User: The antibody Fv covers a patch of helices and an adjoining loop on nitrogen regulatory protein P-II from Bacteroidota. What is that surface like?

Target: MKLLIVTAIAECRNVVGVVFERRGIRKYSIVPISGVSLEETRQLTDNWFGGPSGVDRFESVMLFCFTEEGIADAVLSELEHFNQEEKPDFPVRGLVLPVERSI

Starting Fv: VH: QVQLQESGPGLVKPSETLSLTCSVSGGYVLFGDLTWIRQPPGKGLEWVGYIDLLGKTNYNPSLKSRITISVAPSKNHFSLELTSMTAADTAVYYCARTRVTRGNAFAYWGQGTLVTVSS VL: DIVMTQSPVSLPVTPGEPASISCNSSQSLLDSKGKNYLDWYLQKPGQSPKLMIYLASNRYFGVPDRFSGSGSGTDFTLKISRVEAEDVGVYYCMQRLQPPYTFGPGTRVDIK

The predicted pose of the binder on its target:
Amino acid sequence: MKLLIVTAIAECRNVVGVVFERRGIRKYSIVPISGVSLEETRQLTDNWFGGPSGVDRFESVMLFCFTEEGIADAVLSELEHFNQEEKPDFPVRGLVLPVERSI
Amino acid sequence: QVQLQESGPGLVKPSETLSLTCSVSGGYVLFGDLTWIRQPPGKGLEWVGYIDLLGKTNYNPSLKSRITISVAPSKNHFSLELTSMTAADTAVYYCARTRVTRGNAFAYWGQGTLVTVSS
Amino acid sequence: DIVMTQSPVSLPVTPGEPASISCNSSQSLLDSKGKNYLDWYLQKPGQSPKLMIYLASNRYFGVPDRFSGSGSGTDFTLKISRVEAEDVGVYYCMQRLQPPYTFGPGTRVDIK
């Protein structure tokens, strides 16, 4: 069993949900989060990390579920493809963790 | 790259139903709002309607009873049906999909297909 | 329905000179988060429309920096700092605040 965690800006919430559901994930959790960055290199990420609006906080979401390795890998592969084709300023990020114990 | 292409008949008889399909490649139909826009020859653009990535539809009230927009995710297609065609419906029909990461604007367009209603 | 108007209807330009296109809406296009739901499209002869500017002022991919969008509420402007021959076509503004989404009537930019 694996813990799949995906983070994204709020605008991409429904895209991640669609990917989960098409890969057979029937139960998952969505948590609103704030992204914070203390990055000083403005020319690389000004719109992401502290543009002219003076905001270092970003409305983001975390989606997570428990699933099998094969499903988790398929989800990560599809989200990587989304990043490559749709080229978000804030890429969708995902990680897979082993579950040592659960109830 | 995301690419869209319209297909369907170029000629429709009055009172019949237009049926158009939009094929999507290099991307996925459920990653944005799936939209139809038309342009009568020599005239401006008119929004027909969309189906969003959650399956909710929104149709131009001027056409609403005549429109059906649907999606076939397994084929990566979406379609338009427009009933009771008249000469006023002669137009180039474009399909489009929004790009969520660019303000959900209509970033992806097909090349358009001319539909003529001939009496 | 939100009515969109554009001026001028036709804009003959000399290459290298600036151009300015106005767009007005019958209602404010500003949402509760401070975003203006006004997009600009260029339709070159024989082509489908192409997104140029979204949310009033953001240039889309591949759009040269000689294009800029500005304005808020009901009044919006697309500016071309130095017109080039490839800029010929019909420019449409479009509101995307609420359905039905509506386009302006278009401004034809042409080289004299």

Advisor: It combines nonpolar V15, V18 and F82 with acidic E78, E85 and E86, beside a loop containing K87 and P88. Antibody residues carry VH or VL, numbered sequentially along each chain; unprefixed residues are the target's. All structures and binding outcomes here are computed, not measured.

User: What does VH R97H/T101L do? In CDR-H3, VH R97 forms a salt bridge with E86, while VH T101 touches F82 and P88 and hydrogen-bonds to the E86 backbone.

Advisor: Predicted binding is much weaker, and no reliable bound structure emerges. Losing the salt bridge could matter, but neither mutation is tested alone.

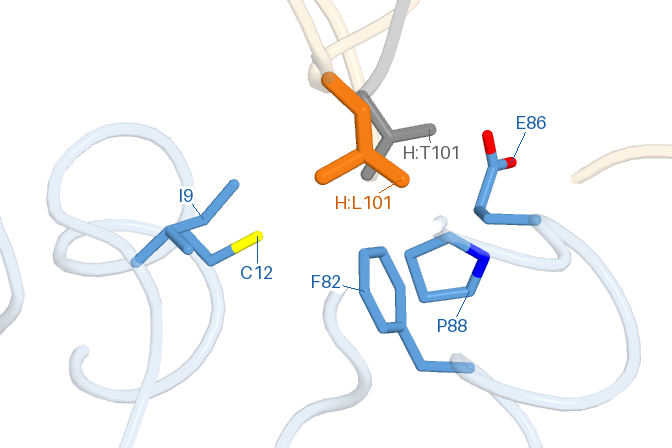
VH T101L near F82, E86 and P88, with the old side chain gray, the new orange and target residues blue. Each close-up shows one of several predicted models, with close polar atoms joined by dashes; the description keeps to bonds found in a majority of the models.

User: And VH F31H/R99S? VH F31, in CDR-H1, contacts V15, V19 and F82; VH R99 engages E86's charge and backbone.

Advisor: The pair is expected to enhance affinity and becomes the baseline. VH H31 keeps the F82 contact and hydrogen-bonds to E78 and E85, as VH S99 does to E86. A polar ring plausibly suits this acidic border, though the round cannot separate the two mutations.

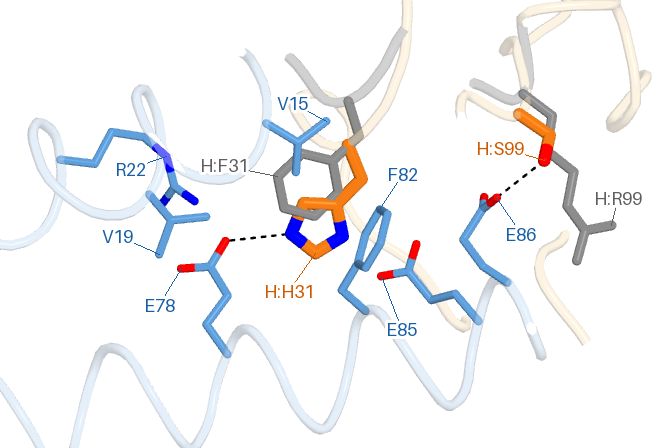
VH F31H/R99S with V15, V19, E78, F82, E85 and E86.

User: VH T101 now touches F82, E86 and P88, hydrogen-bonding to E86. What about VH T101F?

Advisor: Predicted binding is similar, so threonine stays. The ring also reaches I9 and C12, perhaps offsetting the lost hydrogen bond.

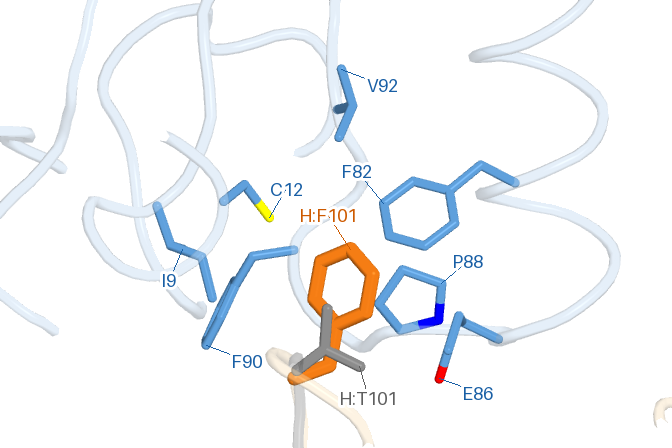
VH T101F amid I9, C12, F82, E86 and P88.

User: Next is VH L53I/R102G. VH L53, in CDR-H2, lies against N14, V15 and V18; VH R102 hydrogen-bonds to the K87 backbone.

Advisor: This brings a large predicted loss. VH I53 keeps the same partners, but VH G102 has no lasting contact and VH T101 leaves F82. Removing arginine may loosen CDR-H3, although the mutations come together here.

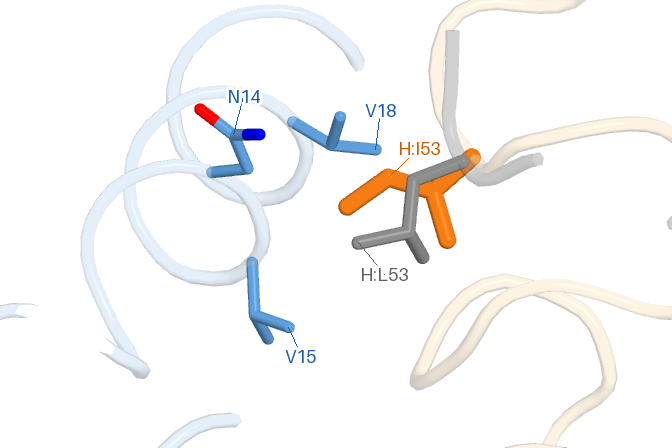
VH L53I beside N14, V15 and V18.

User: What if VH T101V replaces the hydroxyl that bonds to E86?

Advisor: Expected affinity holds level. Similarly shaped valine still touches F82, E86 and P88, suggesting the hydroxyl is dispensable.

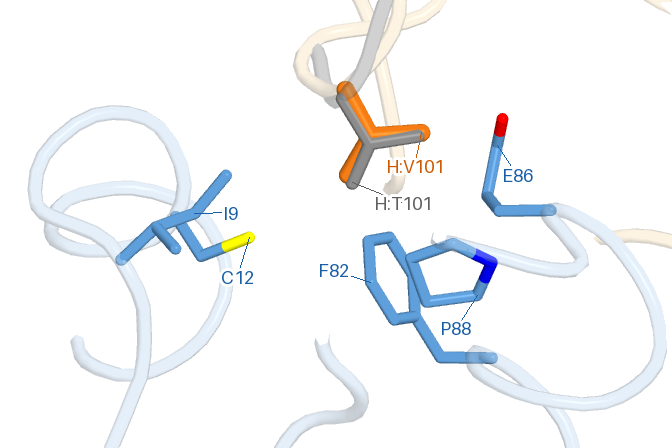
VH T101V near F82, E86 and P88.

User: How about VH Y28I/Y108H? VH Y28 hydrogen-bonds to R22 and, through its backbone, E85; VH Y108 bonds to E86 and the E85 backbone.

Advisor: There is no clear predicted change. VH I28 trades R22 for contact with E78 and keeps its backbone bond, while VH H108 still bonds to E86. Neither tyrosine appears essential.

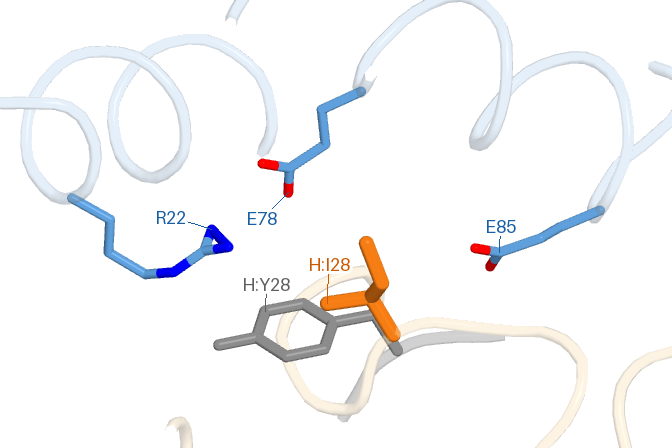
VH Y28I with R22, E78 and E85.

User: And VH R102G alone, at the link to the K87 backbone?

Advisor: It is expected to reduce affinity. Glycine makes no lasting contact, and VH V100 shifts from V15 toward I9 and E11. Arginine probably anchors the loop, while glycine adds flexibility.

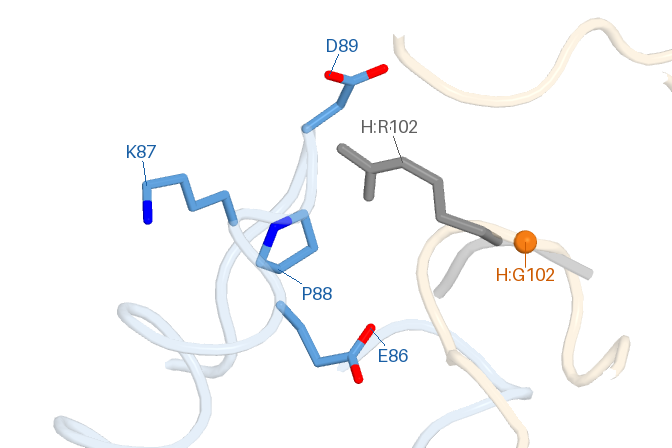
VH R102G beside E86, K87, P88 and D89.

User: What about VH Y108W, where tyrosine hydrogen-bonds to E85 and E86?

Advisor: A predicted gain makes this the baseline. Tryptophan rests against E86 without those bonds. VH V100 moves from V15 and F82 to E11 and C12 and gains a backbone bond to E86, so the larger ring may help by reseating CDR-H3.

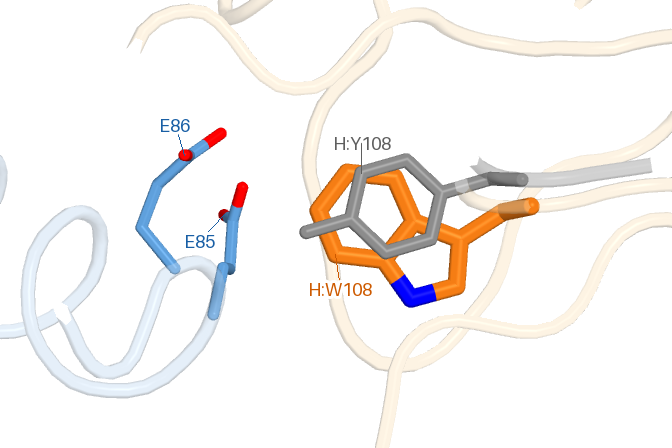
VH Y108W next to E85 and E86.

User: VH T98 only grazes E86. What does VH T98H do?

Advisor: Predicted binding is stronger, and the mutation joins the baseline. Histidine also just brushes E86, so the contacts do not explain the gain.

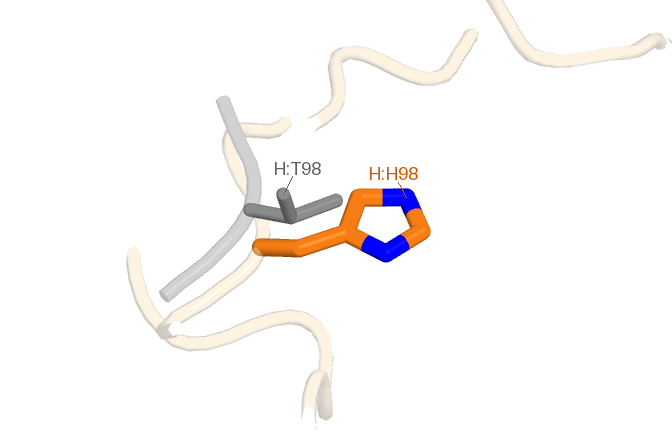
VH T98H, with no target residue close enough to draw.

User: And VL N58H, at a CDR-L2 position without stable target contact?

Advisor: Predicted affinity is essentially unchanged. Histidine also stays unengaged, which probably explains why.

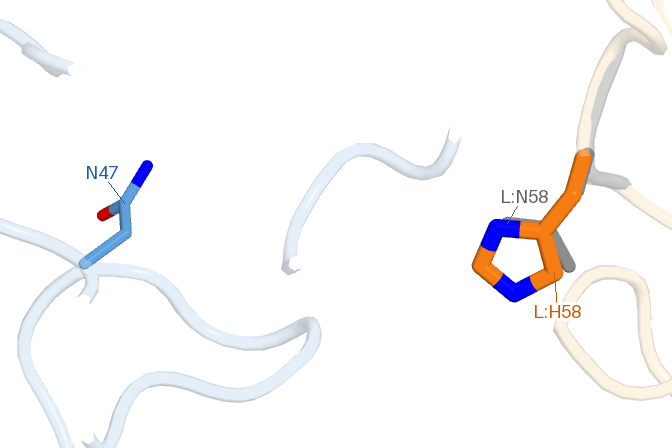
VL N58H with target N47.

User: Its neighbor VL S57 also lacks a lasting contact. What about VL S57N?

Advisor: The prediction stays level. Asparagine finds no regular partner either, so this position seems peripheral.

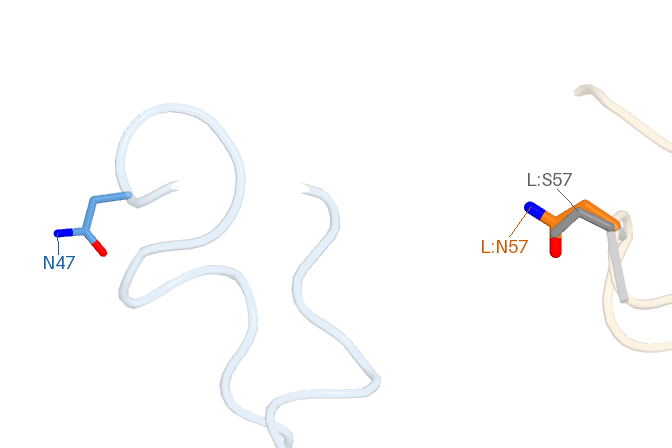
VL S57N with target N47.

User: VH S99 hydrogen-bonds to E86. What happens with the reversion VH S99R?

Advisor: Predicted binding is weaker. Arginine touches E86 and bonds to its backbone without forming a salt bridge, while VH T101 loses I9 and F82. Its bulk may displace the loop, suggesting serine contributed to the earlier paired gain.

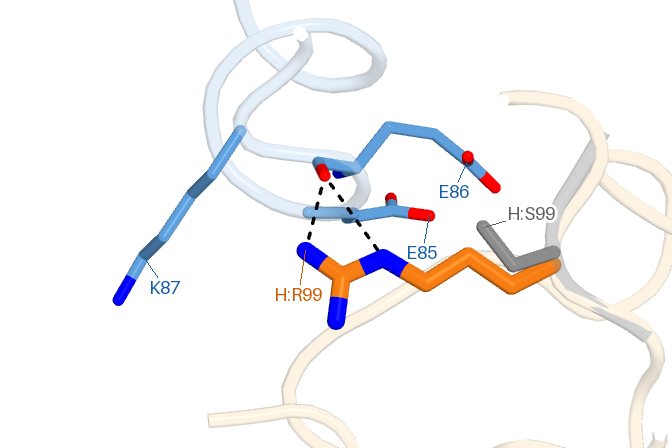
VH S99R near E85, E86 and K87.

User: What about VH G27S in CDR-H1, where glycine skims E85?

Advisor: Expected affinity is about the same. Serine hydrogen-bonds to E85, but VH Y28's backbone bond to E85 and VH R97's salt bridge with E86 disappear, possibly cancelling the benefit.

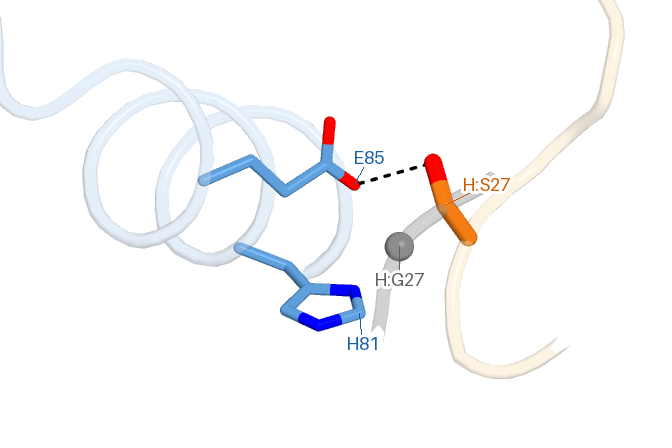
VH G27S beside H81 and E85.

User: VH L54 makes only glancing contact with N14 and V18. And VH L54K?

Advisor: Neither gain nor loss is predicted. Lysine lies against V18, presumably using its hydrocarbon stem, but finds no salt bridge.

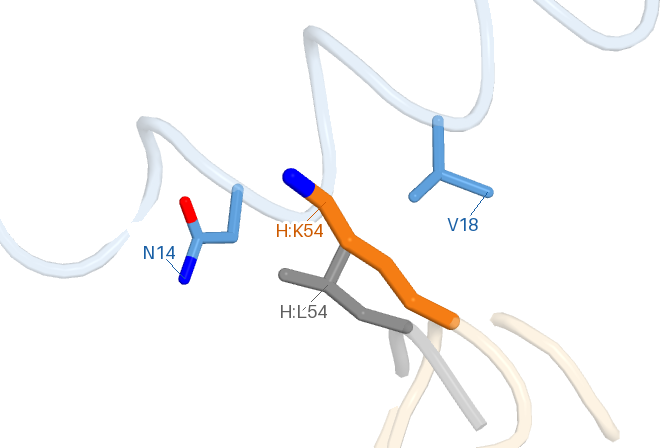
VH L54K near N14 and V18.

User: VH H31 touches F82 and hydrogen-bonds to E78 and E85. How does VH H31Y fare?

Advisor: The mutation is expected to reduce affinity. Tyrosine keeps E78 and F82 but loses E85; the VH Y28 bond to E85 and VH R97 bridge to E86 also go. Compact histidine seems better shaped to link both glutamates.

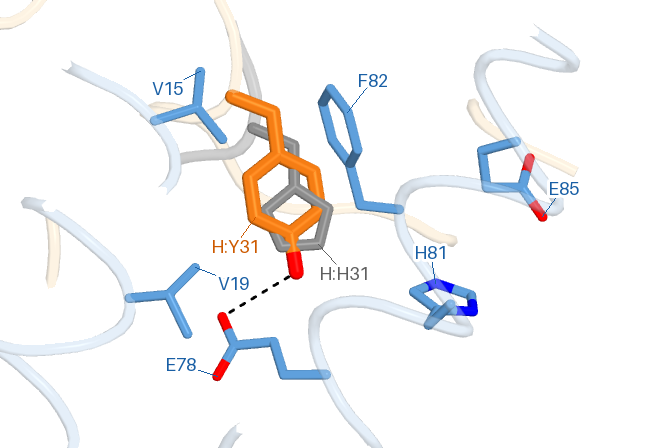
VH H31Y with E78, F82 and E85.

User: And VH L53I alone, where leucine now contacts N14 and V15?

Advisor: Predicted binding is comparable. Isoleucine keeps both and adds V18, so either branched side chain seems to fit. This points to VH R102G as the main cause of their joint loss, although the baseline has since changed.

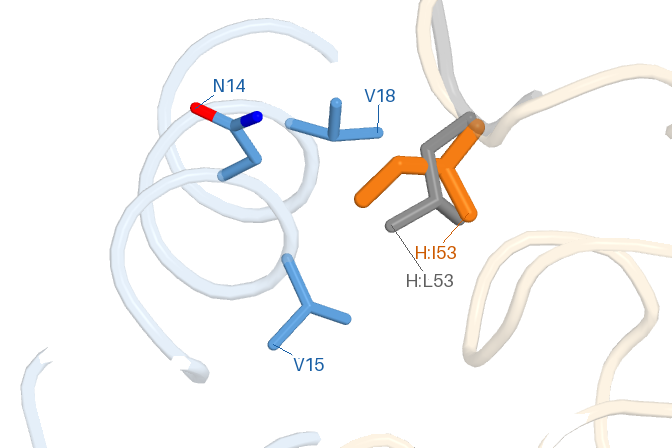
VH L53I against N14, V15 and V18.

User: Which design comes out best overall?

Advisor: The one carrying VH F31H/T98H/R99S/Y108W. Its predicted binding is much stronger than the starting Fv's, with a confidently modelled interface.

Final Fv: VH: QVQLQESGPGLVKPSETLSLTCSVSGGYVLHGDLTWIRQPPGKGLEWVGYIDLLGKTNYNPSLKSRITISVAPSKNHFSLELTSMTAADTAVYYCARHSVTRGNAFAWWGQGTLVTVSS VL: DIVMTQSPVSLPVTPGEPASISCNSSQSLLDSKGKNYLDWYLQKPGQSPKLMIYLASNRYFGVPDRFSGSGSGTDFTLKISRVEAEDVGVYYCMQRLQPPYTFGPGTRVDIK

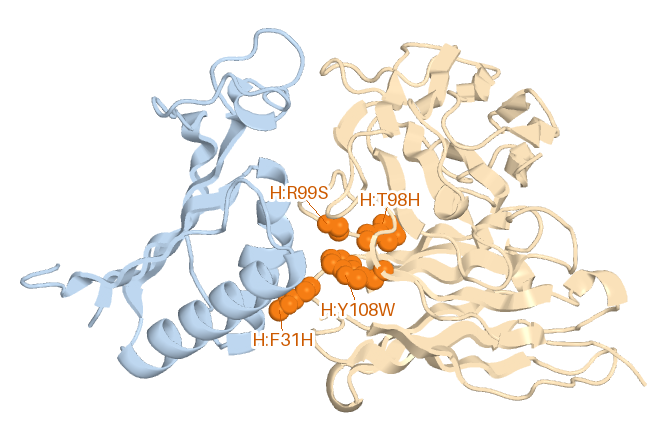
The final complex, with the target pale blue, the binder pale orange and side chains that differ from the start as orange spheres.

User: So what does this target want from a binder?

Advisor: The predictions favor polar partners around E78, E85 and E86: histidine at VH 31, small serine at VH 99, and VH R97 forming salt bridges with E85 and E86. They also favor arginine at VH 102 to hold the K87 backbone, and tryptophan at VH 108 and histidine at VH 98, whose effects may be indirect.

Nonpolar contact is more forgiving. VH 101 accepts threonine, valine or phenylalanine against F82 and P88, and VH 53 accepts leucine or isoleucine against V15. In the final model, VL K33 pairs with E59 and VL F61 touches K87, though neither is varied.

The predictions argue against glycine at VH 102, arginine at VH 99, tyrosine at VH 31 and the VH R97H/T101L combination. Even beside this acidic patch, fit appears to matter more than added positive charge.